The binder covers a sheet of β-strands on the cellulose biosynthesis protein BcsS from Betaproteobacteria, a surface where glycines and alanines lie among larger, mostly hydrophobic residues. The binder itself is a helical miniprotein of 82 residues. All structures and binding effects described here are computational predictions, with no experimental measurement behind them.

Target sequence: MRRSGQSPTIVALLAAGLVYSFPAFAENLALTGAEVGAAGSRYIYAGTVLRPSGDSPWRMRLWLDETRYRYDKNGATVRAQERGAEAAAGLGGAGDNSWWAAYLGLRYDHAELSPDDRANDSRGGHLRTKLQAESEQGVGNWRANLGAAYVFGADKYWLRGRMMYPLAPYSLLGVELLRHGGPDYTATQLGGVFSLPLGGRSTALVKGGLRHDENRGSGGYAGIELSLPY

Starting design, the first running best: DFFRRFTFRFFKGVLRGFREFIKEQADDGFISDETYEELDEALDELEEILSGDDDEETRERLVEDLYELTIILIKAIIEALA

The two are predicted to dock like this:
């Protein structure tokens, strides 16, 4: 039986698109992607990580995204469209087989609801502080990646772990586990990931698996992430 | 032998649920029946490959199937976003 009739706070898509970066490289990085899920949920993004110079630990992150979701309330389907923009400053470092980056910034988001739902905490415009970090480490042939984000005020969080193994010199296969939510909503995702080269140092990653929402039950998701150094 | 441990512990249940999700996307009209059938066939082949022996020939087949699946998944995601 499907769980229904609750209006979840939409949290976790705000943090998707953490940066795959190697701070030791002197390149900027363009990022774009999408994720689709159950009940018509959709997330798309485009962003960049800018490096002042190759030997600087400093970086900037700029991000734009859009989330669409649906829920039932009072016998009607409410359609939500949330758009966000972020700007953050960060620091990063790298070792022989590891790297990390952490960012502190501001996020502005605005949600439009049709029909309107004044009880939806995402309704309208909000400017909030966001903390975000990502780290990756090689362990033997495996590549382990951890990412996290937190939006103050909204108390929304996003956590992701990935373990990947080279199937071929330039292709990786792995698994991911995600946990994301807020004060009254949580979701867990478990899925597979496959990374492949696009030419040059650009890469694509496709993902797919299961998503369980505390208030909406189980379903699936699929997504793509593109990483384009420039 | 890492492919077998990886396959049995993490992918079998996930693949079953993911296939249900893909069928629901097609039933709800977010992806075409044609795209669903292409995904269904590629996932059948993936499951066959993952159930077999872990050798170099099987790894080559896996990579080829994953490239094909990637192309079909990209098409599906674009359809679902439209």
């Amino acid at each position: 039986m499907r769980r229904s009739g609750q209006s979840p706070t939409i949290v976790a898509l705000l943090a998707a698109g953490l940066v795959y970066s190697f701070p030791a490289f002197a390149e900027n990085l363009a990022l774009t992607g999408a994720e689709v899920g159950a009940a018509g949920s959709r997330y798309i993004y485009a962003g960049t990580v800018l490096r002042p110079s190759g030997d600087s630990p400093w970086r900037m992150r700029l991000w734009l995204d859009e989330t669409r979701y649906r829920y039932d309330k009072n016998g009607a389907t409410v359609r939500a469209q949330e758009r966000g923009a972020e700007a953050a400053a960060g620091l990063g470092g790298a070792g022989d087989n590891s790297w990390w980056a952490a960012y502190l910034g501001l996020r502005y988001d605005h949600a439009e609801l049709s029909p309107d739902d004044r009880a939806n905490d995402s309704r309208g415009g909000h400017l909030r502080t966001k903390l975000q970090a990502e780290s990756e480490q090689g362990v033997g042939n495996w590549r382990a990646n951890l990412g996290a984000a937190y939006v103050f005020g909204a108390d929304k969080y996003w956590l992701r772990g990935r373990m990947m193994y080279p199937l071929a010199p330039y292709s990786l296969l792995g698994v991911e586990l995600l946990r994301h939510g807020g004060p009254d909503y949580t979701a867990t995702q478990l899925g597979g990931v496959f990374s492949l080269p696009l030419g040059g140092r650009s890469t694509a990653l496709v993902k797919g698996g299961l998503r369980h929402d505390e208030n909406r039950g189980s379903g699936g998701y699929a997504g793509i992430e593109l990483s384009l150094p420039y | 032998d890492f492919f077998r441990r990886f396959t049995f512990r993490f992918f079998k249940g996930v693949l079953r649920g993911f296939r249900e999700f893909i069928k629901e996307q097609a039933d709800d009209g977010f992806i075409s029946d044609e795209t669903y059938e292409e995904l269904d066939e590629a996932l059948d082949e993936l499951e066959e490959i993952l159930s077999g022996d872990d050798d170099e020939e099987t790894r080559e087949r896996l990579v080829e199937d994953l490239y094909e699946l990637t192309i079909i998944l990209i098409k599906a995601i674009i359809e679902a976003l439209a």

## Trial 1: Phe18 and Leu62

The substitutions are p.Phe18Arg/p.Leu62Ala. Phe18, in the binder's first helix, lies against target Gly208, Gly209 and Ala222, while Leu62, in its third, meets target Leu167. The change greatly decreases predicted affinity, and no reliable pose emerges. Burying a charge and shortening a hydrophobic side chain could each be costly.

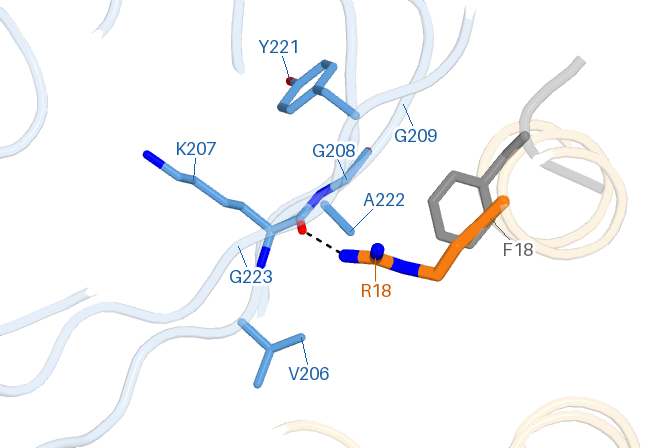
Substitution p.Phe18Arg near target Gly208, Gly209 and Ala222, with the old side chain gray, the new one orange and target residues blue. Here and below, any dashes link polar atoms that lie close in one sampled model; a bond that most other predictions lack is treated as absent in the text.

## Trial 2: Phe10 and Phe18

In p.Phe10Arg/p.Phe18Arg, the same replacement over the target's glycines accompanies one at Phe10, a first-helix residue touching target Val175. Once both are in place, the binder is expected to bind far more loosely. It again lacks a dependable pose, probably because these nonpolar patches offer arginine no compensating charge.

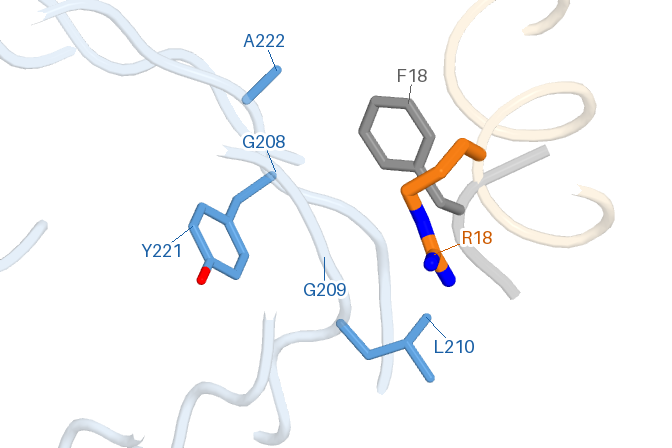
Substitution p.Phe18Arg beside target Gly208, Gly209 and Ala222.

## Trial 3: Phe21 and Val63

The variant p.Phe21Leu/p.Val63Glu alters a first-helix ring covering target Val36, Gly37, Gly220 and Tyr221, and a third-helix valine touching target Leu167 and Ala168. Set against the running best, its predicted binding is far inferior. The complex cannot be modelled with confidence. Either the reshaped side chain or the carboxylate among nonpolar neighbours may be responsible.

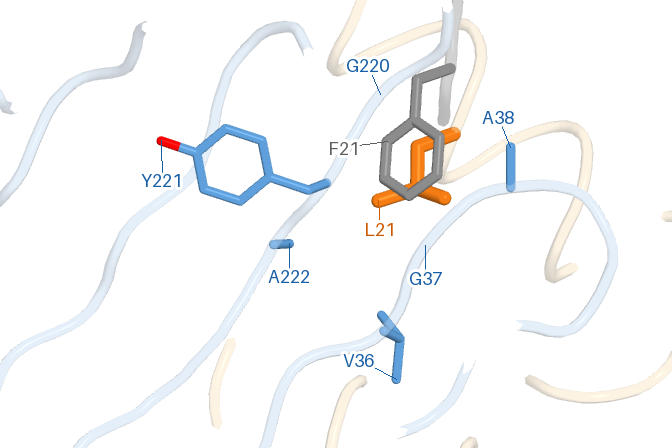
Substitution p.Phe21Leu near target Val36, Gly37, Gly220 and Tyr221.

## Trial 4: Phe21 and Leu66

With p.Phe21Ser/p.Leu66Met, that ring is replaced along with Leu66, which reaches from the third helix to target Leu173 and Phe194. Predicted affinity hardly alters, and the starting design is kept. The pose shifts: Ser21 touches target Gly220 and Tyr221 and hydrogen-bonds to the Ala222 backbone, while Met66 meets target Phe194, Leu196 and Val206. This rearrangement may offset the missing ring.

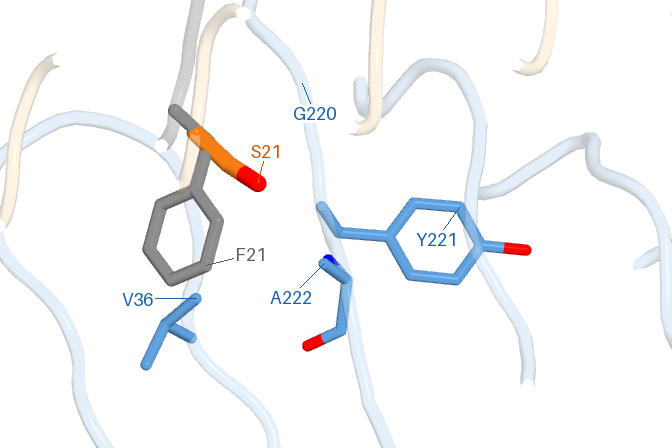
Substitution p.Phe21Ser near target Gly220, Tyr221 and Ala222, with the old binder superimposed on the new pose.

## Trial 5: Phe18 and Leu81

The pair p.Phe18Ile/p.Leu81Ile changes the ring over target Gly208, Gly209 and Ala222, and a leucine at the third helix's end that contacts target Val36, Arg42 and Ile44. The binder is now predicted to bind much more loosely. Ile18 loses Ala222 and Ile81 retains only Ile44, suggesting that hydrophobicity alone does not ensure a fit, although the two effects cannot be separated.

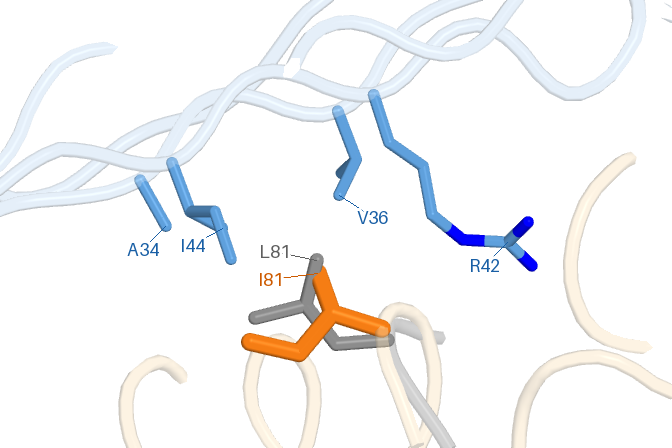
Substitution p.Leu81Ile beside target Val36, Arg42 and Ile44.

## Trial 6: Phe21

The single substitution p.Phe21Ile exchanges the ring on target Val36, Gly37, Gly220 and Tyr221 for a β-branched chain. Compared with the running best, modelled binding is far inferior, and no trustworthy pose is found. Isoleucine may be too bulky near its backbone to lie flat like phenylalanine or let the binder resettle as the serine variant does.

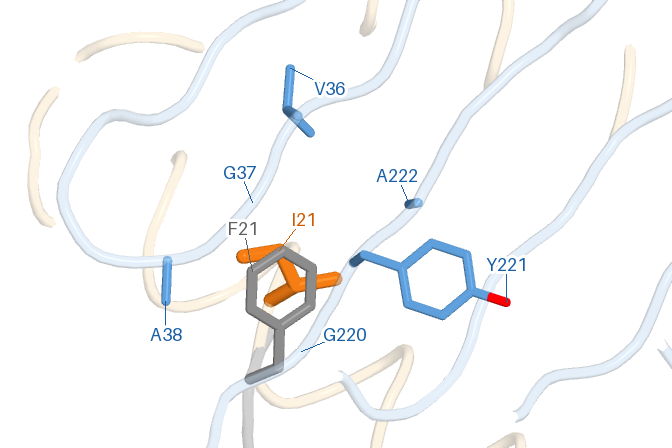
Substitution p.Phe21Ile near target Val36, Gly37, Gly220 and Tyr221.

## Trial 7: Thr7 and Ala80

In p.Thr7Leu/p.Ala80Ile, first-helix Thr7 has no persistent target contact, while third-helix Ala80 touches target Val36 and makes a backbone hydrogen bond to target Arg42. The change increases predicted affinity, and the variant becomes the running best. Leu7 reaches target Gly174, and Ile80 keeps the alanine's interactions while also packing against Arg42. Added nonpolar coverage probably helps, though neither substitution can be credited alone.

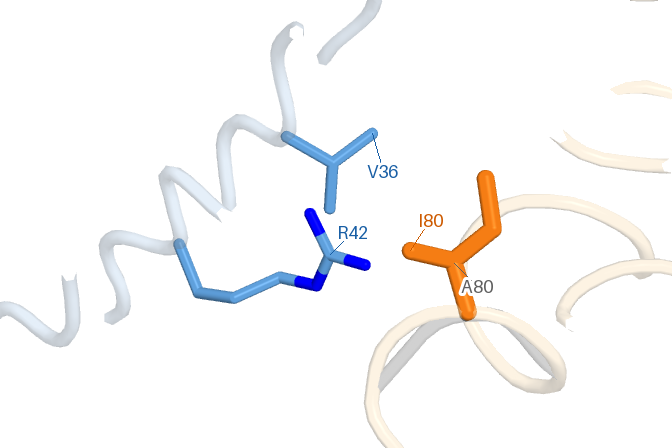
Substitution p.Ala80Ile beside target Val36 and Arg42.

## Trial 8: Val14 and Phe21

The variant p.Val14Ile/p.Phe21Leu changes first-helix Val14, which grazes target Leu190, Gly209 and Leu210, and Phe21, which covers target Val36, Gly37, Ala38, Gly220 and Tyr221. With both introduced, the binder is expected to bind far more loosely. Ile14 settles on target Gly191 and Gly192, while Leu21 gains target Ala222 but leaves Val36 and Ala38. Other binder contacts also lapse, suggesting a disturbed fit.

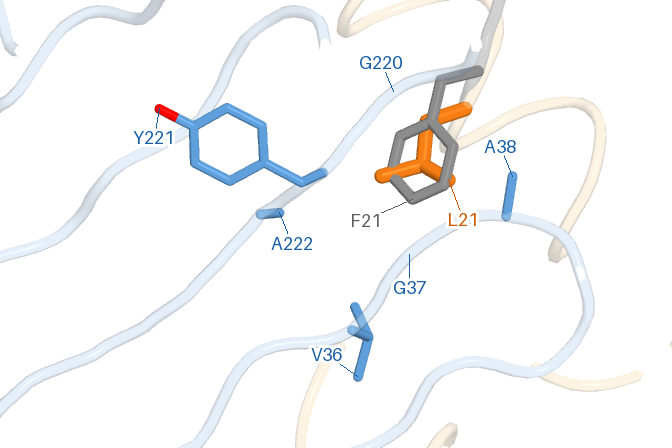
Substitution p.Phe21Leu near target Val36, Gly37, Gly220, Tyr221 and Ala222.

## Trial 9: Gln25

The substitution p.Gln25Glu adds a charge to a first-helix residue that only brushes target Gly37, Ala38 and Arg42. Its predicted binding is indistinguishable from that of the running best, which is retained. Glu25 forms a salt bridge with Arg42, but such a pair may do little more than repay the cost of displacing water.

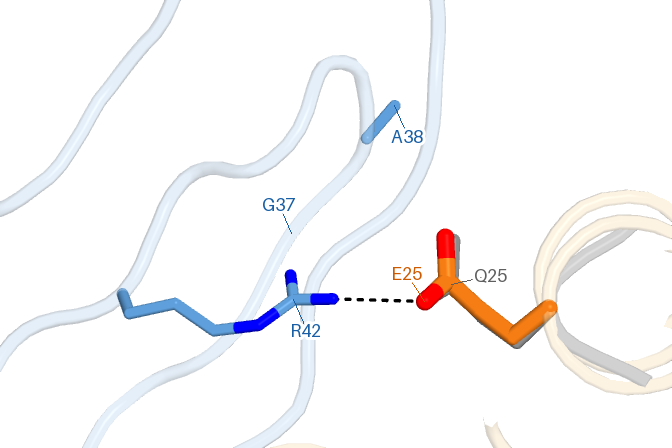
Substitution p.Gln25Glu near target Gly37, Ala38 and Arg42.

## Trial 10: Arg4

Early in the first helix, p.Arg4Met replaces an arginine in marginal contact with target Tyr165. The change increases computed affinity and joins p.Thr7Leu/p.Ala80Ile in the running best. Met4 packs against target Tyr165 and Leu167, and binder Asp1 gains a hydrogen bond to that tyrosine. A flexible, uncharged chain seems better suited to this aromatic and aliphatic patch.

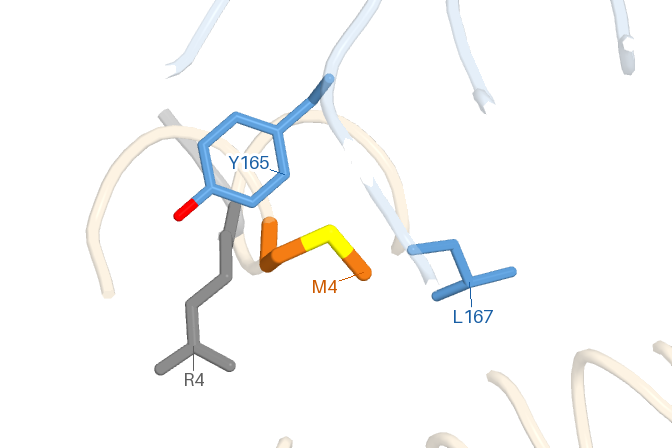
Substitution p.Arg4Met beside target Tyr165 and Leu167.

## Trial 11: Phe21 and Tyr67

The pair p.Phe21Tyr/p.Tyr67His alters the ring over target Val36, Gly37, Gly220 and Tyr221, and a third-helix tyrosine that hydrogen-bonds to target Ser171 while resting on Phe194 and Leu196. Once it is introduced, the binder is predicted to bind more loosely. Tyr21 gains a hydrogen bond to the Gly37 backbone but leaves Val36; His67 preserves the packing without the Ser171 bond. Either loss could matter.

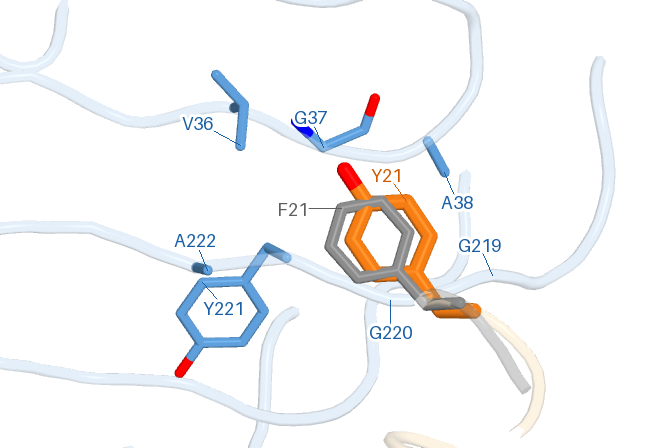
Substitution p.Phe21Tyr near target Val36, Gly37, Gly220 and Tyr221.

## Trial 12: Asp28 and Ile74

In p.Asp28Glu/p.Ile74Leu, first-helix Asp28 has no lasting target contact, and third-helix Ile74 touches target Ile224. Modelled binding is comparable to that of the running best, which stays. Glu28 merely skims target Arg70 and Leu74 keeps Ile224, so these conservative exchanges apparently preserve what matters locally.

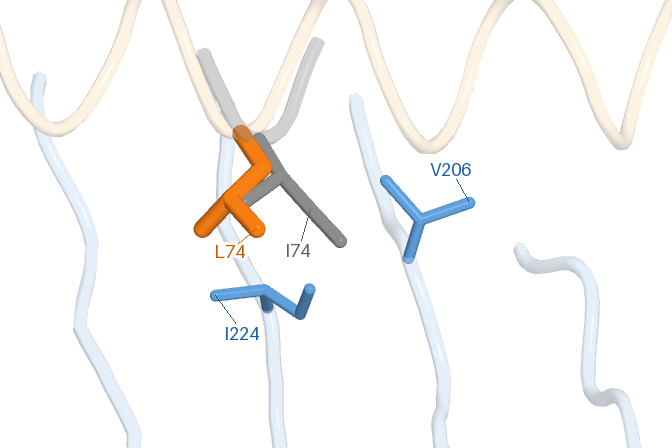
Substitution p.Ile74Leu beside target Val206 and Ile224.

## Trial 13: Phe10 and Ile77

The variant p.Phe10Leu/p.Ile77Glu replaces a ring spanning target Val175, Leu190 and Gly191, and a third-helix isoleucine on target Val36, Ala222, Gly223 and Ile224. Predicted affinity decreases sharply. Leu10 holds only Val175. Glu77 hydrogen-bonds to the Gly223 backbone but gives up Ala222 and Ile224. Reduced packing and a partly buried charge are both plausible causes.

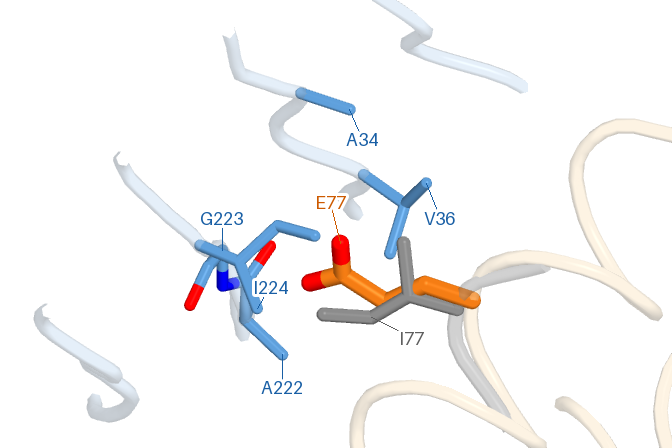
Substitution p.Ile77Glu near target Val36, Ala222, Gly223 and Ile224.

## Trial 14: Val63 and Leu81

With p.Val63Leu/p.Leu81Arg, the binder changes a valine touching target Leu167 and the leucine on target Val36, Arg42 and Ile44. It is then expected to bind far more loosely. Leu63 extends to target Ala168 and Phe194, whereas Arg81 keeps only Ile44 and approaches target Arg68. Charge repulsion may add to a packing loss also seen with Ile81, though Leu63 could contribute.

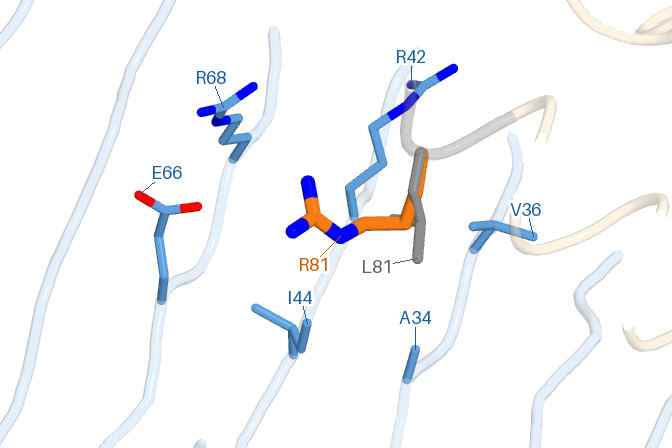
Substitution p.Leu81Arg near target Val36, Arg42, Ile44 and Arg68.

## Trial 15: Gly17

The substitution p.Gly17Ile adds a side chain where the first helix lightly touches target Leu210. Against the running best, predicted binding is inferior. Ile17 packs against Leu210, but the neighbouring binder residue Phe18 loses target Gly209. The added bulk may hold the helix away from the sheet.

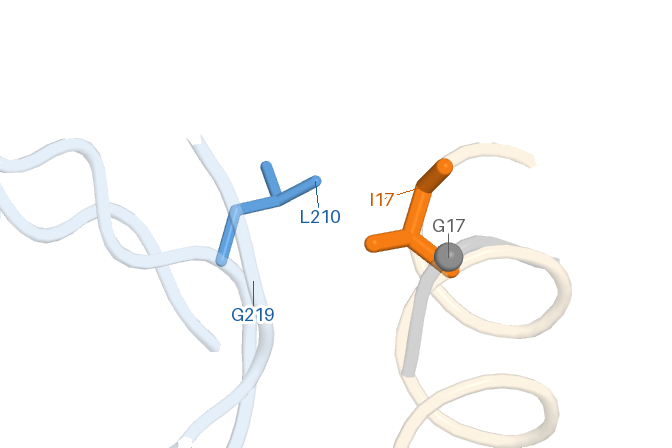
Substitution p.Gly17Ile beside target Leu210 and Gly219.

## Trial 16: Phe3

At the start of the first helix, p.Phe3Val replaces a ring resting on target Trp142 and Tyr165. Computed affinity is essentially unaltered, and the running best stands. Val3 still touches both residues, so a smaller hydrophobic chain appears sufficient here.

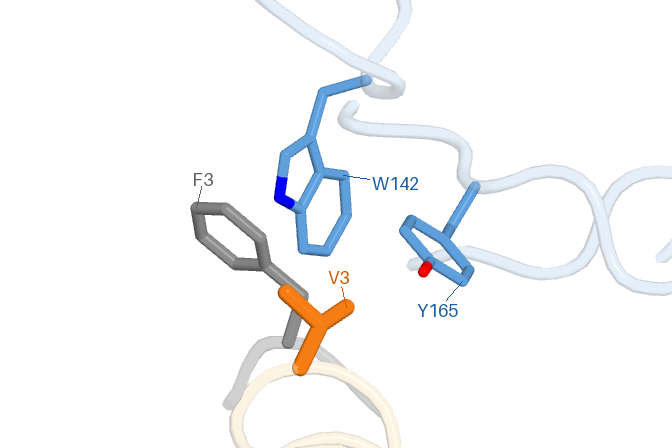
Substitution p.Phe3Val beside target Trp142 and Tyr165.

## Trial 17: Phe30

The substitution p.Phe30Asn falls in a binder loop, where the ring now only glances target Arg42. With it in place, the binder is predicted to bind much as before, and it is not carried forward. Asn30 makes no sustained target contact, and the ring probably had little to contribute.

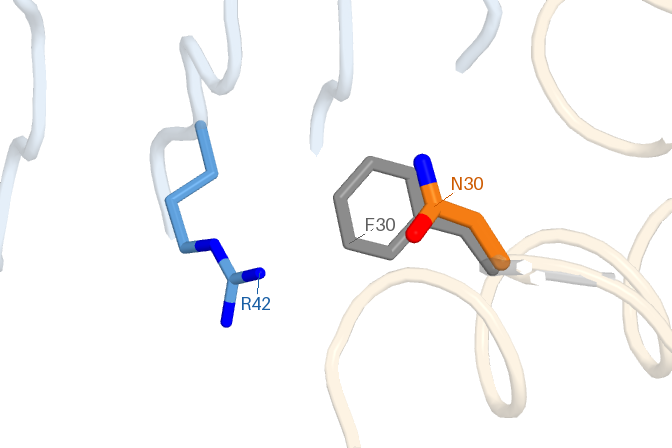
Substitution p.Phe30Asn near target Arg42.

## Trial 18: Phe11 and Phe18

The pair p.Phe11Trp/p.Phe18Val changes two first-helix rings, one on target Leu173 and Gly192, the other on target Gly208, Gly209 and Ala222. Its predicted binding is on a par with the running best, which remains. Trp11 adds target Val193 and Phe194 and a hydrogen bond to the Gly174 backbone, while Val18 keeps only Gly208. A gain at one position may balance a loss at the other.

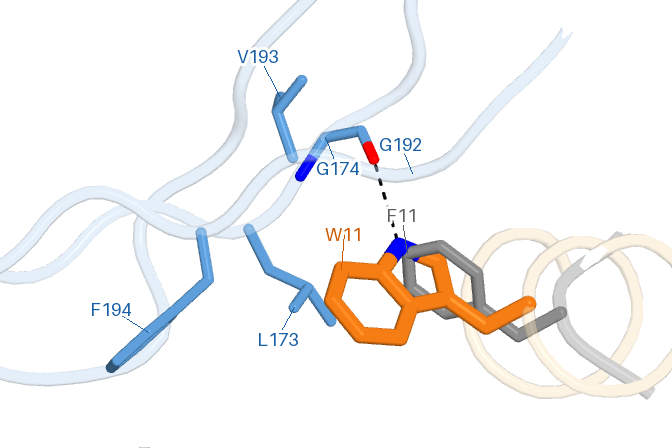
Substitution p.Phe11Trp near target Leu173, Gly174, Gly192, Val193 and Phe194.

## The resulting design

The best design overall carries p.Arg4Met/p.Thr7Leu/p.Ala80Ile. Its interface is modelled with confidence, and its predicted binding is far better than that of the starting design.

Final sequence: DFFMRFLFRFFKGVLRGFREFIKEQADDGFISDETYEELDEALDELEEILSGDDDEETRERLVEDLYELTIILIKAIIEILA

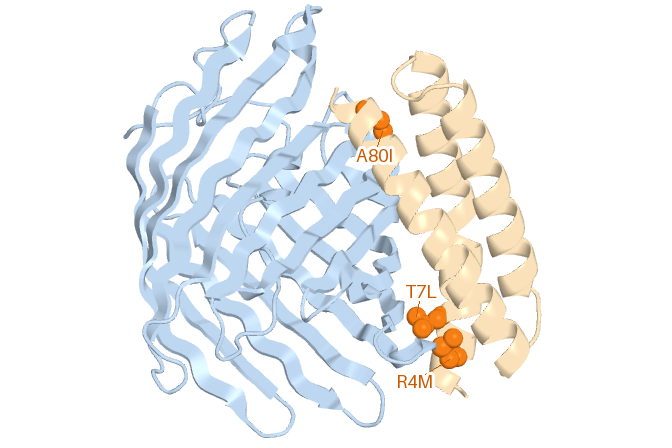
The final complex, with the target pale blue, the binder pale orange and the side chains that differ from the start as orange spheres.

The predictions favor broad nonpolar coverage of the sheet by the binder's first and third helices. Phe10, Phe11, Phe18 and Phe21 lie across target glycines, where absent side chains leave room for flat rings. Phenylalanine is the safest choice at 21, since serine is tolerated only alongside Met66 in a shifted pose, and valine at 18 is tolerated only in the company of Trp11. Along the third helix, the favored arrangement keeps hydrophobic residues at 62, 63, 66, 74 and 77, Tyr67 bonded to target Ser171, and Leu81 against target Val36, Arg42 and Ile44.

Predicted gains come at the ends of the interface, from methionine at binder position 4 and from leucine at 7 paired with isoleucine at 80. Positions 3, 25, 28 and 30 accept the replacements tried without benefit. The models argue against isoleucine at 17 or 21 and, on the evidence of paired substitutions only, against charges at 10, 18, 63, 77 and 81. A new hydrogen bond or salt bridge does not in itself promise tighter predicted binding, and is best sought where the existing packing can be preserved.